Researcher: The target is a DUF7674 domain-containing protein from Hymenobacteraceae, and the sequence may be just one domain of it. The site spans helices and loops toward its C-terminal end, and the binder is a helical minibinder of 93 residues.

Target sequence: MIQHHEISKELSQEFPDLAPEISLEENKRNLHRQLACFASYTNRFIDAVNLDGARRCFREANKLLQEGDQQVRHALQVSYLYALHLYNGDNSLQWRLLMGPALVRCSQQMTHNMLP

Starting binder: HLWGYKWTEEEKRQLAAARRSLERRARPVLEAIAERAVATGASIREQVRAFLRFARRVRRKLRRQGATPAVVQAAMLLLDAMFINILREFERQ

The predicted pose of the binder on its target:
């Protein structure tokens, strides 16, 4: 199980170019800020329509949902998924098709939570 | 867009009707698209393209029926979710 205090290390190891932002004083001990940084990083790939980069990010998010503690799983829903640019126009489906099963389930629950 | 949106009672009725219509009329079409995609080994891009051709027809029909932009957007999100679920069902088989 990945503990919530290990997320900065986990993300920095998987994405070395994200590490400087996560390591900033304002982020380094705040799980929600760290996951917001990861969402912003993921959105750079989404906005650039970089499928390989987005796939790698979604794979890591899916791992964190499967292997993370309860605080990690909650923060992924409210600080990572909420911030993703998944609802832009005609391309929304392709991003969900790149997601693993845990991430896509959470993404769909979030969609249903937006609707009456 | 829709996060925090204040739905009117008319829009709730429109969306409820759209949900029923999608299940009855759109689901069989999406199942056929998904079945063909799995059978032919379609790429993600090909799957998206096939879905979008059908989705644009659904969006146009909703607009002709007087659905508001919010209802149309919500219905399209439900259509997306329906297709993802159908694809996953075929992959498990």

How far can we trust the structures and outcomes?

Modeller: Both are computed rather than measured, so real binding may differ. Each variant makes one edit to the working design, meaning the best so far, and is compared with it.

Researcher: What does R to E at position 19, in the binder's first helix, do?

Modeller: It is predicted to bind far worse, so R19 stays. The arginine hydrogen-bonds to the backbone of target P116, whereas the glutamate variant cannot be placed reliably. Glutamate cannot donate that bond, and since P116 ends the chain shown, the terminal carboxylate may also repel it.

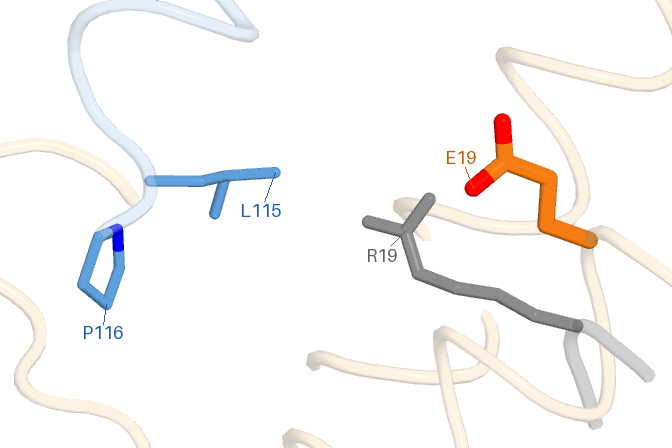
R to E at position 19, with the old side chain in gray, the new one in orange, and target L115 and P116 in blue. Each close-up shows one of several predicted models, with close polar atoms joined by dashes; the text follows the consensus of the predictions, so the two can differ.

Researcher: And A to G at position 74, in the third helix?

Modeller: That ranks far lower, and alanine is kept. Binder A74 rests against target L115, and with glycine the binding arrangement becomes uncertain. Losing the methyl group removes a little packing and makes the helix more flexible, and either could contribute.

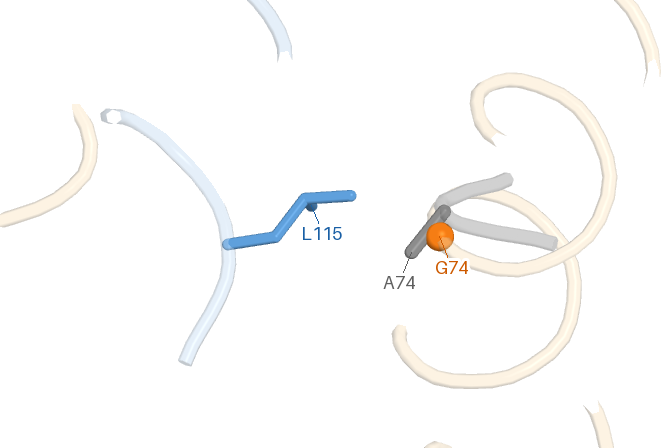
A to G at position 74 beside target L115, with the variant overlaid on the earlier design's pose.

Researcher: What about W to Y at position 7, in the binder's opening loop?

Modeller: The modelled interaction gets much weaker, so the edit is dropped. W7 lies against target L115 and P116, while the tyrosine variant has no dependable placement. The smaller, more polar ring may cover the target's nonpolar tail less well.

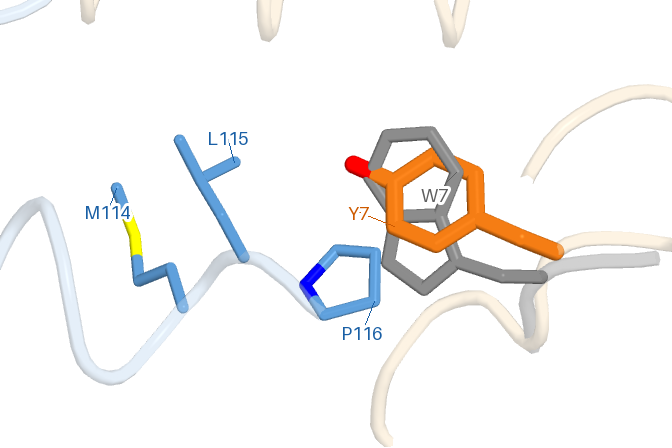
W to Y at position 7 near target M114, L115 and P116, with the variant overlaid on the earlier design's pose.

Researcher: In the same loop, how does W to M at position 3 fare?

Modeller: It is predicted to bind better and becomes the working design. Methionine meets target Y82 and M114, just as tryptophan does, and elsewhere binder D80 gains a hydrogen bond to the backbone of target L93. Perhaps the flexible side chain fits this patch more easily and lets the binder settle.

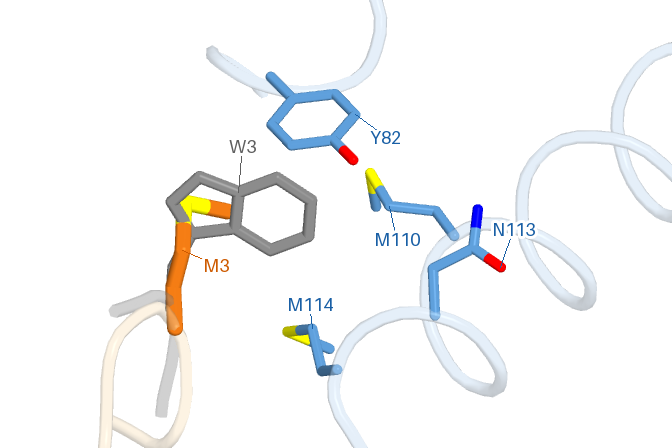
W to M at position 3, with target Y82, M110, N113 and M114.

Researcher: What happens with F to W at position 51, in the second helix?

Modeller: The variant is inferior by the score, and F51 remains. Both rings contact target L93, and binder W7 even picks up packing against target L115. The contacts don't explain the loss, though the larger ring may fit awkwardly.

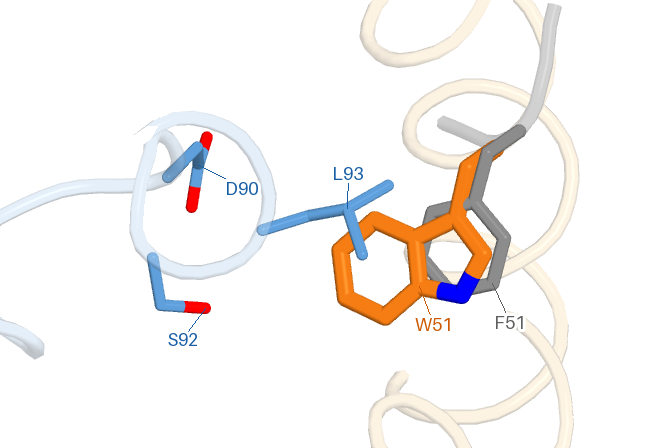
F to W at position 51, with target D90, S92 and L93.

Researcher: And L to S at position 77, in the third helix?

Modeller: That is predicted to destabilize the complex, so leucine stays. L77 nestles against target Y87 and T111, but serine only grazes T111. Binder D80 also loses its hydrogen bonds to target S92 and the L93 backbone. New packing of binder A81 on target Q108, and of binder I84 on target V104, apparently cannot compensate. I infer that leucine's nonpolar bulk helps seat this helix.

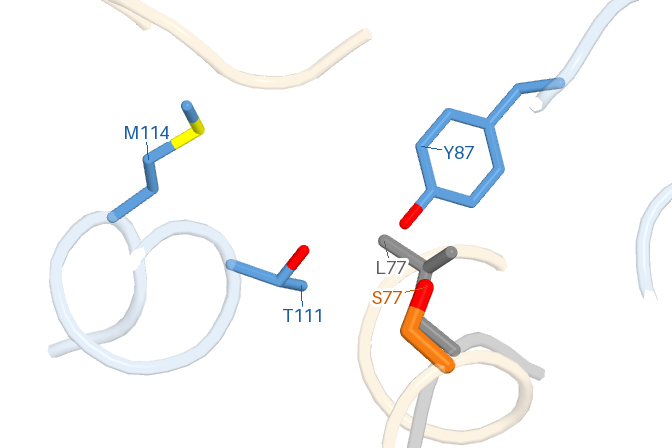
L to S at position 77, with target Y87, T111 and M114.

Researcher: Back in the loop, what about W to M at position 7?

Modeller: It ranks far lower and is set aside. In the working design W7 leans on target P116, and with methionine no trustworthy arrangement emerges. Together with the tyrosine result, this suggests that tryptophan's broad ring supplies something that being aromatic or nonpolar alone does not.

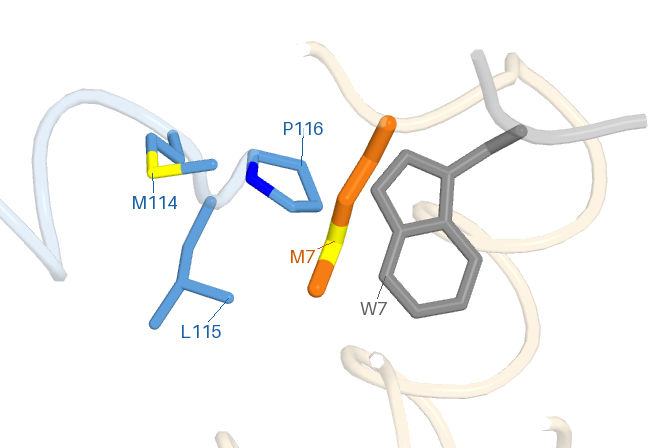
W to M at position 7, with target M114, L115 and P116.

Researcher: How does L to I at position 15, in the first helix, compare?

Modeller: It ranks about level, so L15 is retained. Either isomer sits against target P116. Binder W7 gains a hydrogen bond to the backbone of target M114 and contact with L115, while binder D80 loses its bond to the target's L93 backbone. Those shifts may offset each other.

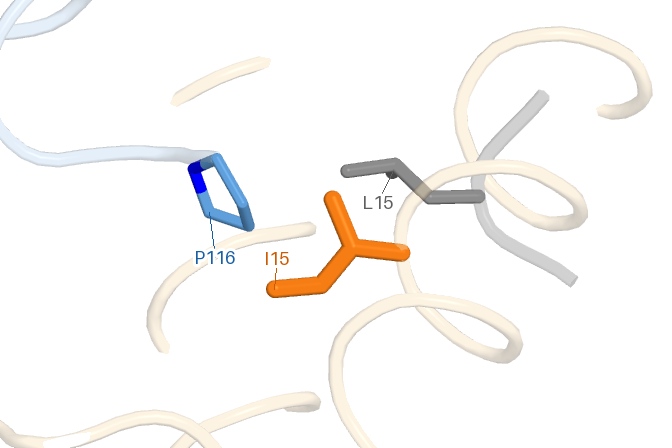
L to I at position 15, with target P116.

Researcher: What does D to E at position 80, in the third helix, do?

Modeller: The modelled interaction gets much stronger, and this variant becomes the working design. Aspartate already hydrogen-bonds to target S92 and the L93 backbone, and lies against L93. Glutamate keeps all that, adding packing against S92 and a salt bridge to target R96, which aspartate makes in the starting design but lacks once M3 is present. Binder I84 also gains contact with target Q108. The extra methylene probably lets the acid reach its partners together more comfortably.

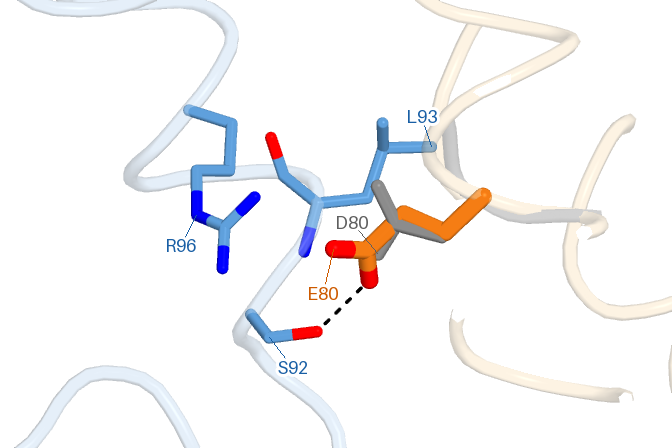
D to E at position 80, with target S92, L93 and R96.

Researcher: And F to K at position 51?

Modeller: It is predicted to bind far worse, so phenylalanine stays. Lysine still reaches target L93, so the contacts alone don't account for this. A plausible cost is putting a charge against a nonpolar side chain, where it is partly cut off from water.

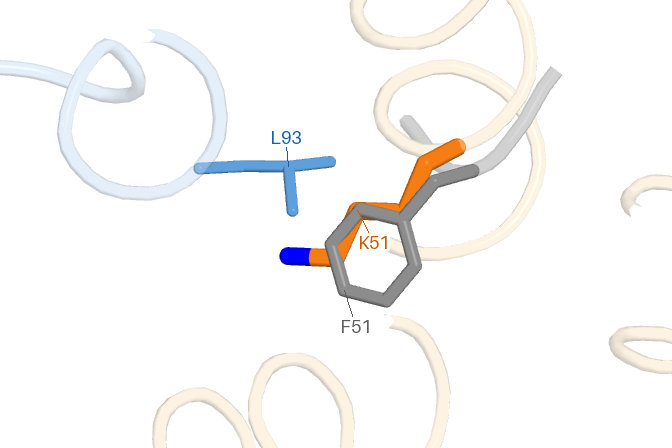
F to K at position 51, with target L93.

Researcher: What about A to D at position 81, in the third helix?

Modeller: This edit is predicted to stabilize the complex and joins the working design. Alanine hydrogen-bonds through its backbone to target Q108. Aspartate instead rests against Q108 and forms a salt bridge with target R96, which now pairs with both E80 and D81 of the binder. Binder L2 gains contact with target M114, binder L87 meets target L97, and binder I84 trades target Q108 for V104. The added charge pairing is a likely cause, perhaps helped by that repacking.

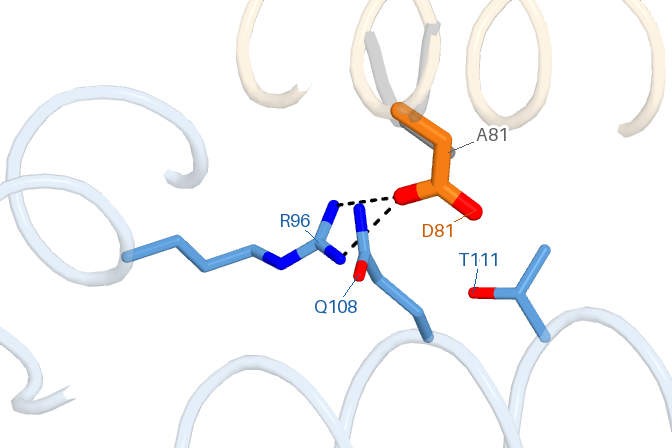
A to D at position 81, with target R96, Q108 and T111.

Researcher: How does L to I at position 52, in the second helix, fare?

Modeller: The two are comparable by the score, and leucine is kept. In the working design L52 only brushes target D90, and isoleucine similarly skims D90 and N91. So peripheral a position probably has little to gain or lose from different branching.

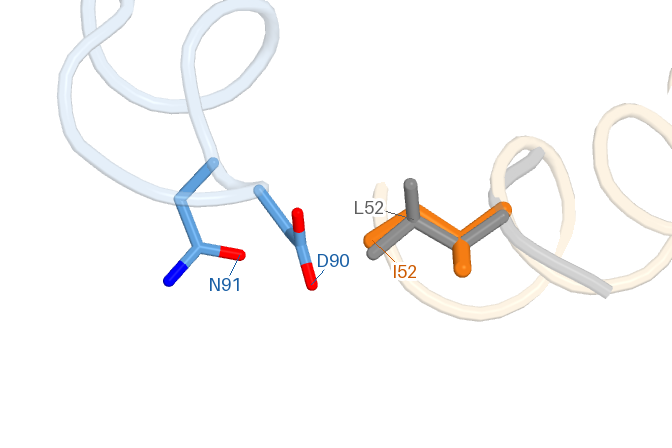
L to I at position 52, with target D90 and N91.

Researcher: What happens with D to T at position 81?

Modeller: The modelled interaction gets weaker, so D81 stays. Threonine still lies against target Q108 but has no charge to pair with R96. Binder I44 also loses contact with target Q94, as does binder L87 with target L97. Aspartate outranks both alanine and threonine here, which supports a role for the salt bridge.

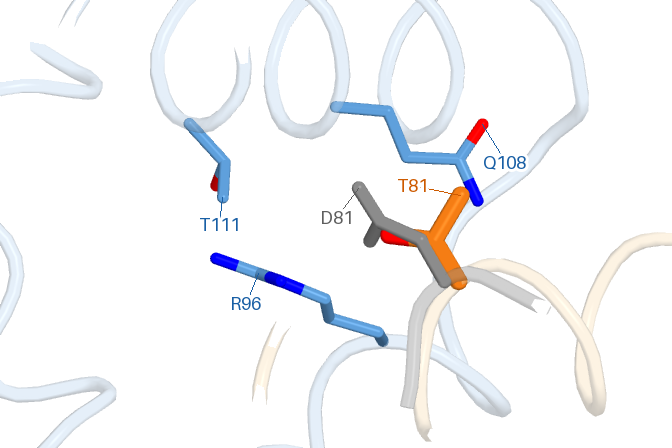
D to T at position 81, with target R96, Q108 and T111.

Researcher: And R to E at position 88, further along that helix?

Modeller: Predicted binding is essentially unchanged, and the edit is not carried forward. Arginine's hydrogen bond to the backbone of target M99 gives way to a glancing contact with target V104, and binder L2 loses its hold on target M114. Tolerance of a charge reversal suggests that this hydrogen bond contributes little overall.

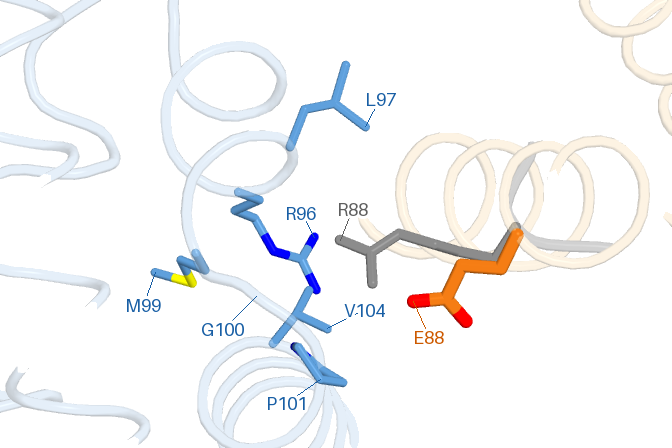
R to E at position 88, with target R96, L97, M99, G100, P101 and V104.

Researcher: What does E to W at position 80 do?

Modeller: It is far inferior by the score, and glutamate remains. E80 engages target S92, L93 and R96, whereas the tryptophan variant cannot be positioned with confidence. A bulky neutral ring cannot reproduce the carboxylate's hydrogen bonds or salt bridge, and it may also crowd the site.

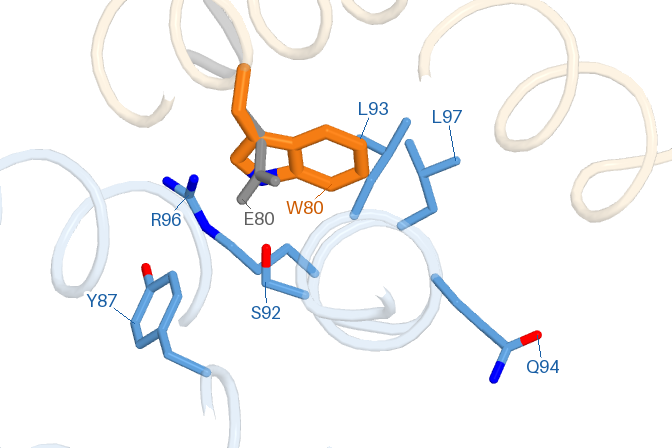
E to W at position 80 near target residues including S92, L93 and R96, with the variant overlaid on the earlier design's pose.

Researcher: How about A to S at position 74?

Modeller: It ranks about the same, so alanine stays. Serine makes only faint contact with target L115, where alanine packs, and binder R19 loses its hydrogen bond to target P116. Glycine's penalty may therefore owe more to helix flexibility than to lost packing. Likewise, glutamate's penalty at position 19 may reflect its charge more than the missing bond.

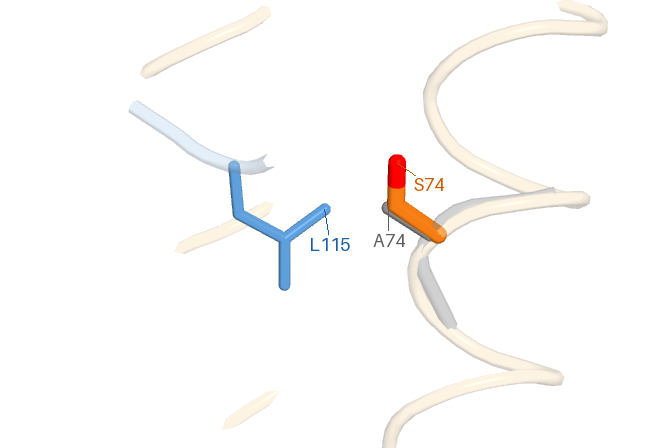
A to S at position 74, with target L115.

Researcher: And L to I at position 87, in the third helix?

Modeller: The modelled interaction holds roughly steady, and leucine is retained. L87 sits against target L97, which isoleucine scarcely reaches, so close packing there seems dispensable.

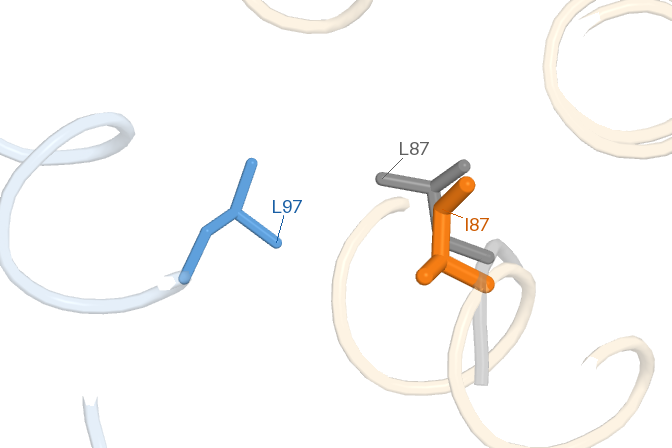
L to I at position 87, with target L97.

Researcher: Which design comes out best overall?

Modeller: The one combining W to M at position 3, D to E at position 80 and A to D at position 81. It ranks far above the start, and its interface is predicted with confidence.

Final binder: HLMGYKWTEEEKRQLAAARRSLERRARPVLEAIAERAVATGASIREQVRAFLRFARRVRRKLRRQGATPAVVQAAMLLLEDMFINILREFERQ

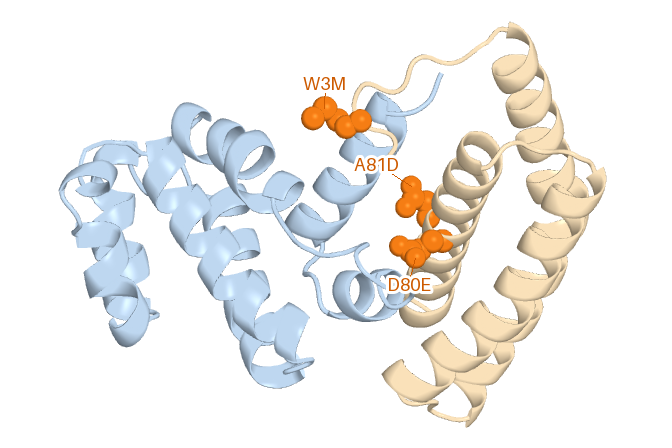
The whole final complex, with the target in pale blue, the binder in pale orange and the side chains that differ from the start as orange spheres.

Researcher: What does this target want from a binder?

Modeller: The predictions favor acids facing target R96: glutamate at binder position 80, where it also reaches target S92 and the L93 backbone, and aspartate at 81. Around them they favor well-fitted nonpolar side chains, with phenylalanine at 51 against target L93, leucine at 77 against target Y87 and T111, and methionine at 3 against target Y82 and M114. At the target's tail, they favor tryptophan at binder position 7, arginine over glutamate at 19, and alanine or serine at 74.

Isoleucine at 15, 52 or 87 and glutamate at 88 make little difference. The predictions argue most strongly against tyrosine or methionine at 7, glutamate at 19, lysine at 51, glycine at 74 and tryptophan at 80. They also disfavor enlarging the ring at 51, shrinking 77 to serine and removing the charge at 81.